Nanobody design against a Fusobacteriaceae nucleotidyltransferase domain-containing protein

Target sequence: MFGLEKRSEEELRAILILHGVEKAVIFGSRGSKKYKKTSDIDIAVFGDFTSTEINLMRWDIEESRIIYFVDLVHFEKVTDEEFKKSILEGKEFKIY

Starting nanobody, numbered sequentially like the target: QVQLQESGGGLVQAGGSLRLSCAASGNTSSIRAVGWYRQAPGKEREFVAAITKSGSTYYADSVKGRFTISRDNAKNTVYLQMNSLKPEDTAVYYCASPPHFYWGQGTQVTVSS

A model of the two together, with the target as the first chain:
Amino acid sequence: MFGLEKRSEEELRAILILHGVEKAVIFGSRGSKKYKKTSDIDIAVFGDFTSTEINLMRWDIEESRIIYFVDLVHFEKVTDEEFKKSILEGKEFKIY
Amino acid sequence: QVQLQESGGGLVQAGGSLRLSCAASGNTSSIRAVGWYRQAPGKEREFVAAITKSGSTYYADSVKGRFTISRDNAKNTVYLQMNSLKPEDTAVYYCASPPHFYWGQGTQVTVSS
């Protein structure tokens, strides 16, 4: 679906599960199927998280075996309405 | 700070069962989820199962239907019930909870054919 290497996709999912993420959306190029093999992953996580908790998610992703650069966004902290719209038009990243 | 301690591993024949325990101590109220990982010799560590604070459970495809994760909040302990074990399940099993993944000694599970 998102053109992700399977091992990296599974590792990203496990990290998000263990941080208590229940809803996530891939947006940007991978959410619209306009991606190159090496494109970054743009992913928004939804939920009641502190900035510290979000930064710890980013840390775990950086220390992982995920081969892509991951730009992780906390949806509830986004203030730009156009950016919010682009995220909401993205595609659900299934956590299960 | 949270400390997690695994126990319950052992040697079992294929088709057998084991129950692993992950006992938590310290600031357990901050735990959002506890997960089990495993690492077989010469392989990378892989996700096995997780249970969240809300009680949702998640399983790797390779263990679905055979393993069950559960939690006893009174004992601050998460269990992994492993049924219908296969030699491919042989690994050191670790439990973990963010924010920091601290990989302890783990508990060895060996499934003989």

All structures and binding effects described here are computed, not measured.

1. What happens when the binder takes Ala33→Phe, Ser54→Asn and Pro99→Ser together? The mutant ranks far lower, with no reliable binding pose. Originally, Ala33 in CDR1 rests against target Leu18, Ser54 in CDR2 hydrogen-bonds to target Glu22, and Pro99 in CDR3 meets target Leu56. Any of the mutations could be responsible, and the starting design remains the running best.

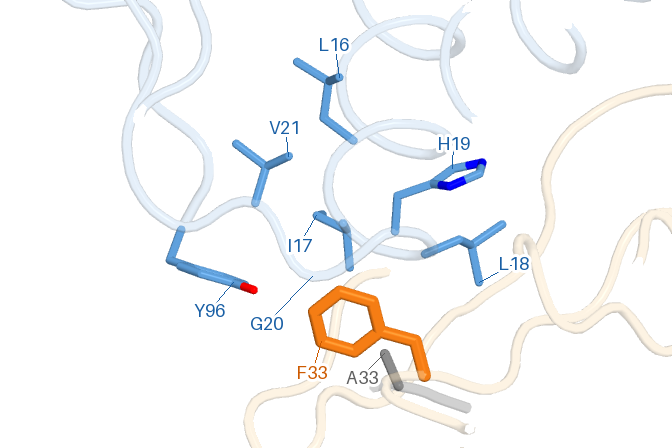
Ala33→Phe near target Ile17, Leu18 and His19, with the old side chain gray, the new one orange and target residues blue. Each close-up shows one of several predicted models, with close polar atoms joined by dashes; the text counts only contacts that most of the models share.

2. How does Ser54→Asp fare alone? It is predicted to be strongly deleterious, and the model cannot place the binder with confidence. A neutral hydrogen-bond donor facing target Glu22 becomes a negative charge, which this version of the loop may be unable to accommodate.

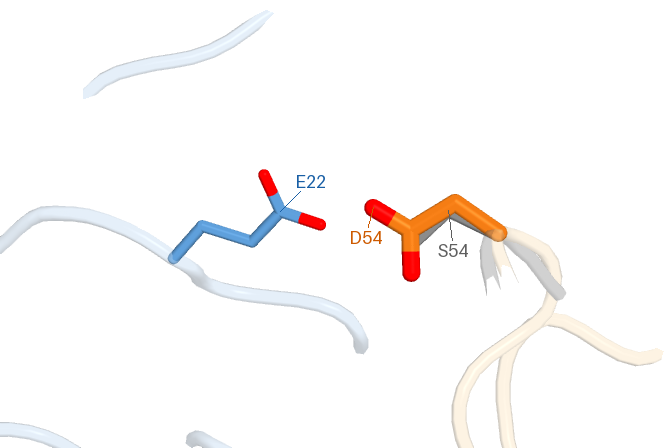
Ser54→Asp beside target Glu22, overlaid on the earlier pose.

3. What do Gly35→Arg, Ser54→Pro and Tyr58→Arg do in combination? The modelled interface deteriorates sharply, leaving the pose uncertain. Binder Gly35 only grazes target Leu18, while Tyr58 lies against target Ile17, Ile95 and Tyr96. The mutant puts charges beside these hydrophobic residues and removes the hydroxyl at 54, but the effects cannot be separated.

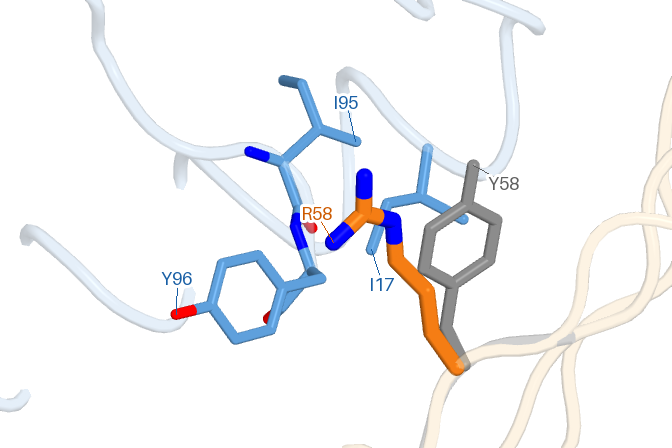
Tyr58→Arg with target Ile17, Ile95 and Tyr96, overlaid on the earlier pose.

4. What follows from Pro98→Leu in CDR3? This is predicted to be very harmful, and no dependable pose emerges. The compact proline sits against target Leu18 and His19, where a longer, branched side chain may not fit.

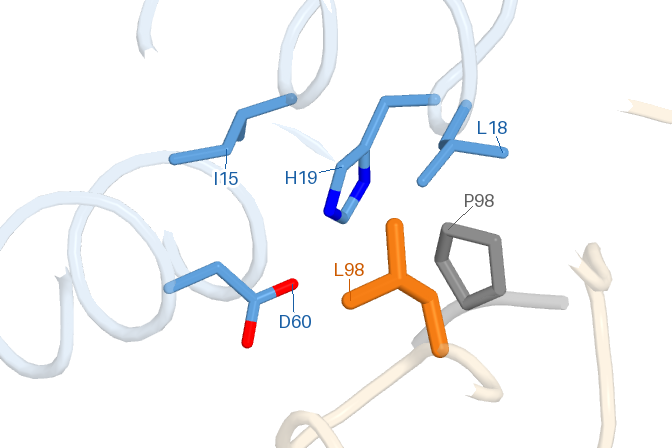
Pro98→Leu near target Ile15, Leu18, His19 and Asp60.

5. Where does a mutant with Arg32→Lys, Pro98→Leu and His100→Asn rank? It ranks much lower, with its placement unresolved. In the running best, Arg32 of CDR1 forms a salt bridge with target Glu53, hydrogen-bonds to the Asp48 backbone and touches His19, Gly20 and Phe49. Binder His100 merely brushes target Leu56. Since Pro98→Leu is damaging alone, this says little about the other two mutations.

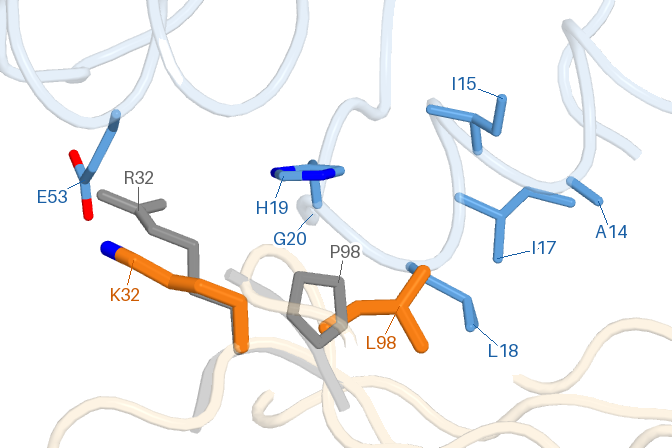
Arg32→Lys and Pro98→Leu near target Leu18, His19 and Glu53, overlaid on the earlier pose.

6. What about Gly35→Ala, Tyr58→Phe and Pro98→Ile? Together they are predicted to be highly deleterious, and yield no trustworthy pose. The binder gains a methyl near target Leu18, loses a hydroxyl from the ring against target Ile17, and again has a branched residue at 98. Crowding there is plausible but is not isolated.

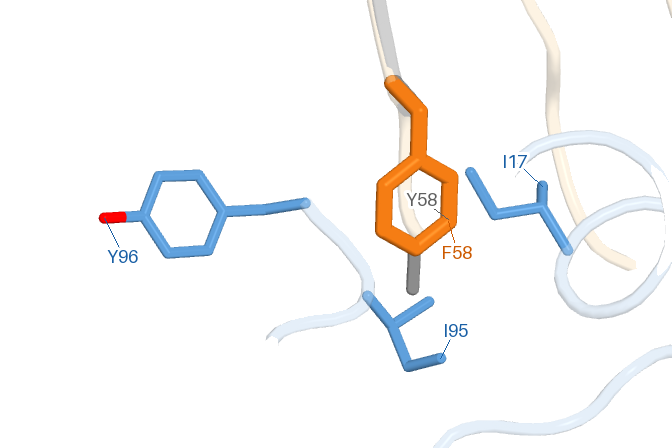
Tyr58→Phe with target Ile17, Ile95 and Tyr96, overlaid on the earlier pose.

7. Does Lys53→Arg in CDR2 matter? It is predicted to be neutral. Neither side chain makes a lasting contact with the target, which probably explains the tolerance. The running best is still the starting design.

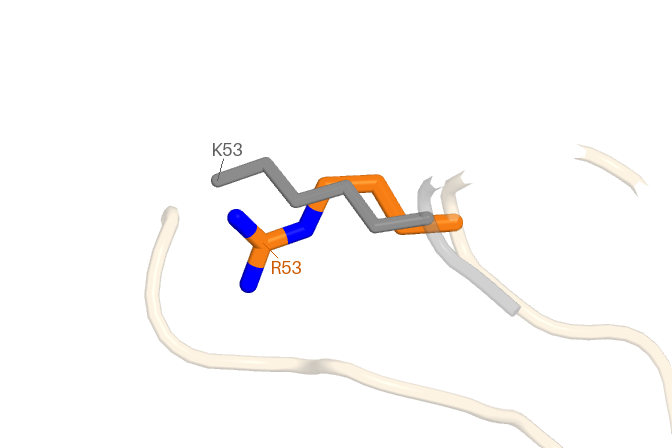
Lys53→Arg, with no target residue close enough to draw.

8. How does the interface respond to Pro99→Trp? The mutant ranks lower, and its pose is in doubt. Proline's contact with target Leu56 has no clear replacement. The large double ring may sit awkwardly in this loop, though the contacts cannot establish that.

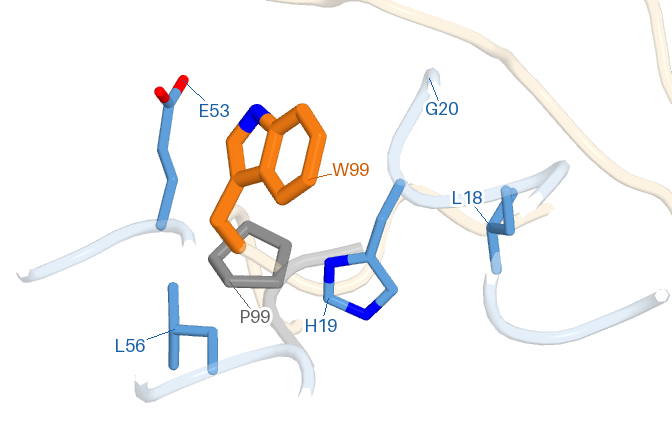
Pro99→Trp near target His19, Glu53 and Leu56.

9. What is the effect of Ser54→Ile? The modelled interface deteriorates severely, with no convincing pose. Isoleucine cannot supply serine's hydrogen bond to target Glu22. Taken with Ser54→Asp, this suggests that the starting design depends on that bond.

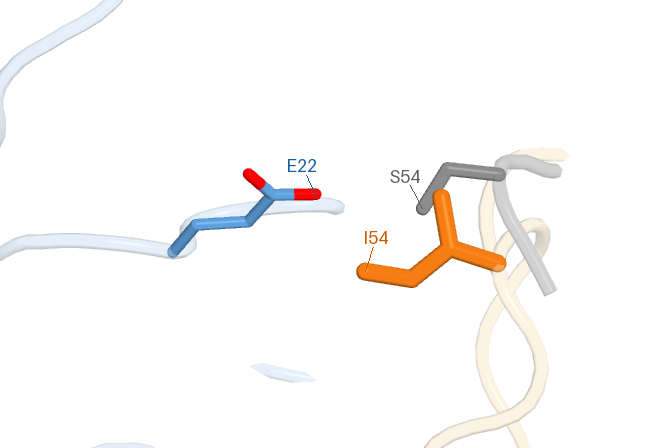
Ser54→Ile beside target Glu22.

10. What does Thr52→Asn do in CDR2? The modelled interface improves, and this mutant becomes the running best. Threonine only skims target Ile17, whereas asparagine hydrogen-bonds to target Tyr96, probably thanks to its amide's longer reach. Binder Ser56 now meets Tyr96 too, and binder Tyr58 trades its contact with target Ile95 for one with Arg13.

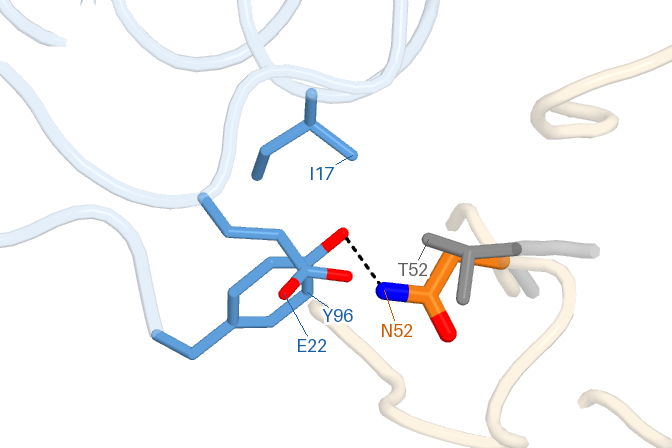
Thr52→Asn with target Ile17, Glu22 and Tyr96.

11. How does Tyr58→Phe perform on this background? It is predicted to be very harmful and is not kept. In the running best, the tyrosine hydrogen-bonds to target Glu10 and leans on Arg13 and Ile17. Phenylalanine touches all three, plus Ala14, but cannot form the bond. The hydroxyl therefore seems to matter more than the extra packing.

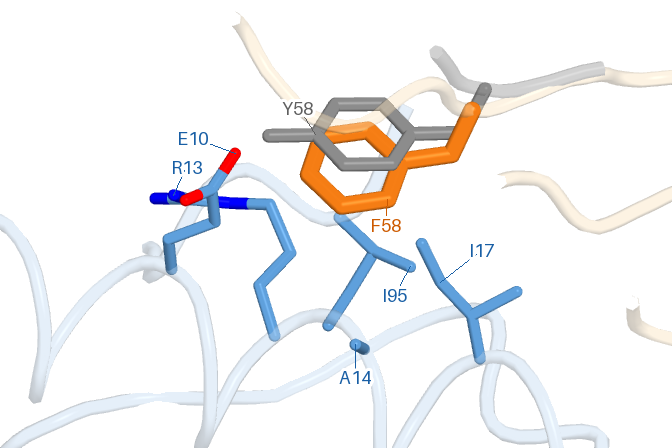
Tyr58→Phe with target Glu10, Arg13, Ala14 and Ile17.

12. Does Phe101→Tyr in CDR3 change anything? It is predicted to be harmless, but brings no clear gain and is left out. A glancing contact with target Asp60 becomes fuller, yet the added hydroxyl forms no hydrogen bond to the target.

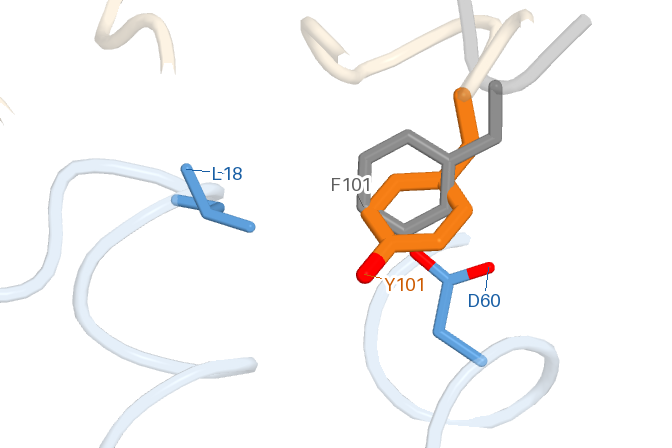
Phe101→Tyr near target Leu18 and Asp60.

13. What comes of Ser56→Leu in CDR2? The mutant ranks higher and takes over as the running best. Serine touches target Tyr96, while leucine spans both Tyr96 and Glu22, plausibly covering the ring and the glutamate's nonpolar stem. Binder Ser54 also regains its hydrogen bond to Glu22, although framework Tyr37 loses contact with target Leu18.

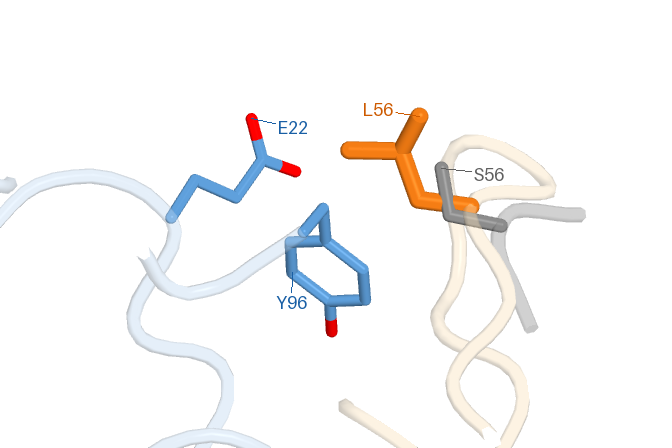
Ser56→Leu with target Glu22 and Tyr96.

14. What does Arg32→Lys do by itself? The modelled interface deteriorates greatly. Lysine retains the salt bridge to target Glu53 and the contacts with His19 and Gly20, and binder Tyr37 returns to target Leu18. However, the bond to the target's Asp48 backbone and the packing against Phe49 disappear. Charge alone is apparently insufficient without arginine's broad, flat guanidinium group.

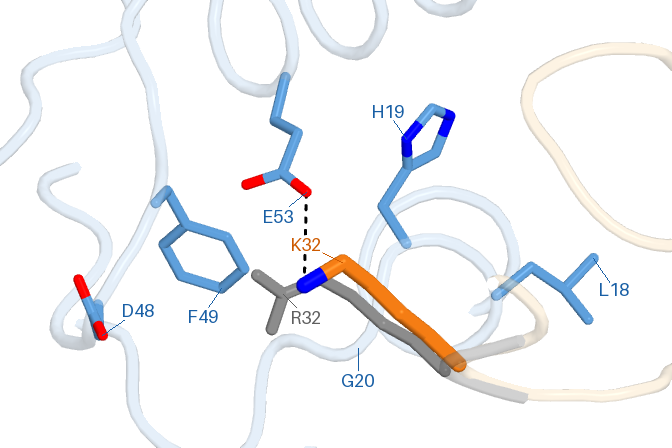
Arg32→Lys with target His19, Asp48, Phe49 and Glu53.

15. What happens on reverting Asn52→Thr while keeping Leu56? The reversion is predicted to be deleterious, so asparagine stays. Its hydrogen bonds, now to both target Glu22 and Tyr96, give way to simple packing against Ile17, and binder Tyr58 loses touch with Tyr96. This supports a role for the amide in anchoring CDR2.

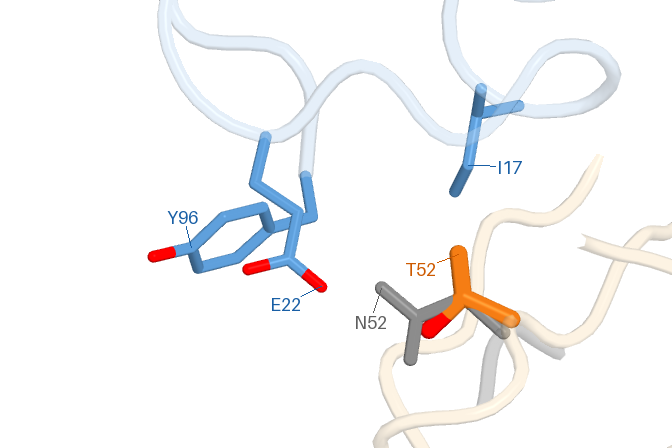
Asn52→Thr with target Ile17, Glu22 and Tyr96.

16. And Arg32→Asn? It ranks far lower and cannot be positioned reliably. Asparagine is uncharged, so it cannot form the salt bridge with target Glu53, and it is probably too short to reproduce arginine's contacts with Asp48 and Phe49.

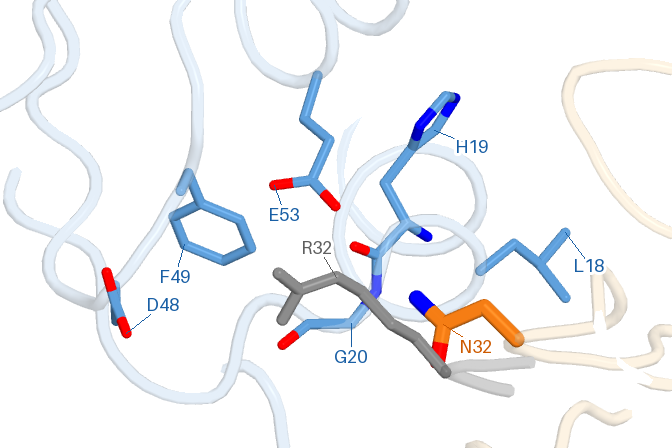
Arg32→Asn with target His19, Asp48, Phe49 and Glu53.

17. What results from combining Ser54→Asp, Pro98→Ser and Pro99→Tyr? The combination is predicted to be beneficial, and all three are kept. Binder Tyr99 leaves proline's contact with target Leu56 and instead hydrogen-bonds to Glu11, lies against Ile15, Asp60 and Ser64, and bonds to Asp60 through its backbone. Binder Ser98 only lightly touches target Leu18, His19 and Asp60. The binder's His100 backbone also bonds to Asp60, its Phe101 reaches target Trp59, and its Tyr37 regains target Leu18. Removing both prolines may let CDR3 rearrange, but no mutation can be credited individually. Asp54, harmful alone in the starting design, puts a like charge beside target Glu22 and may simply be tolerated here.

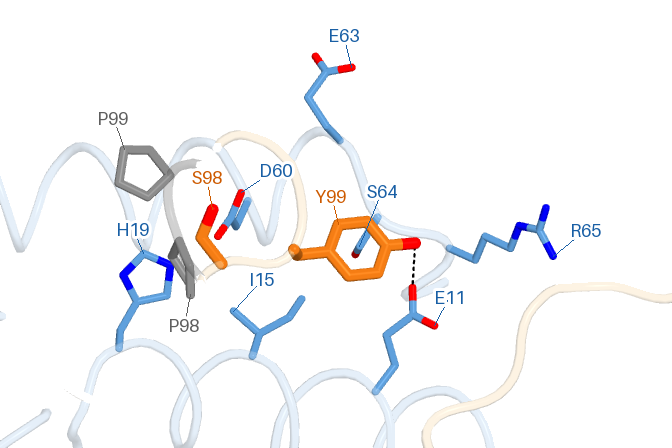
Pro99→Tyr and Pro98→Ser near target Glu11, Ile15, Asp60 and Ser64, with the old binder overlaid on the new pose.

The best design overall carries Thr52→Asn, Ser54→Asp, Ser56→Leu, Pro98→Ser and Pro99→Tyr. It ranks far higher than the start and has a confidently predicted interface.

Final sequence: QVQLQESGGGLVQAGGSLRLSCAASGNTSSIRAVGWYRQAPGKEREFVAAINKDGLTYYADSVKGRFTISRDNAKNTVYLQMNSLKPEDTAVYYCASSYHFYWGQGTQVTVSS

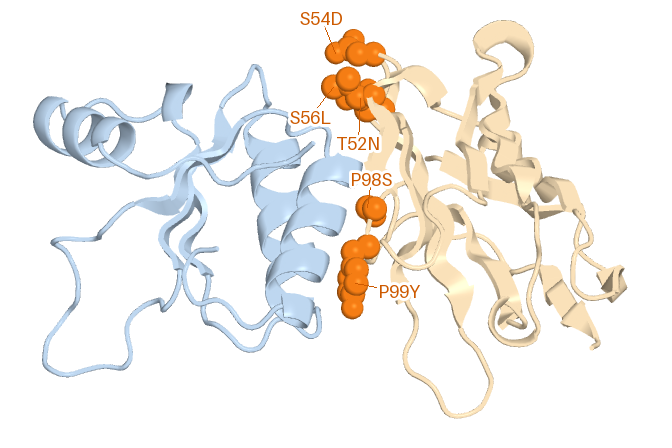
The final complex, with the target pale blue, the binder pale orange and the changed side chains as orange spheres.

What does this target want from a binder? The predictions favor arginine at binder position 32, engaging target Glu53, Asp48 and Phe49 at once. In CDR2 they favor an amide at 52 bonding to target Glu22 and Tyr96, a hydrophobic leucine at 56 covering the same pair, and tyrosine at 58 with its hydroxyl on target Glu10. In CDR3 they favor Ser98 with Tyr99, tested only alongside Asp54, reaching target Glu11 and Asp60. Aromatic Phe101 completes that patch against target Leu56, Trp59 and Asp60. The binder's framework also contributes in the model, though it is untested by mutation: Tyr37 and Phe47 meet target Leu18 and Ala14, while Glu44 pairs with target Arg7 and Arg65, and Asp61 with target Lys6.

The predictions argue against lysine or asparagine at binder position 32, threonine at 52, phenylalanine at 58, leucine at 98, and tryptophan at 99 beside Pro98. Position 54 calls for caution, since both single replacements of its serine are predicted to be harmful and aspartate ranks well only in combination with other mutations.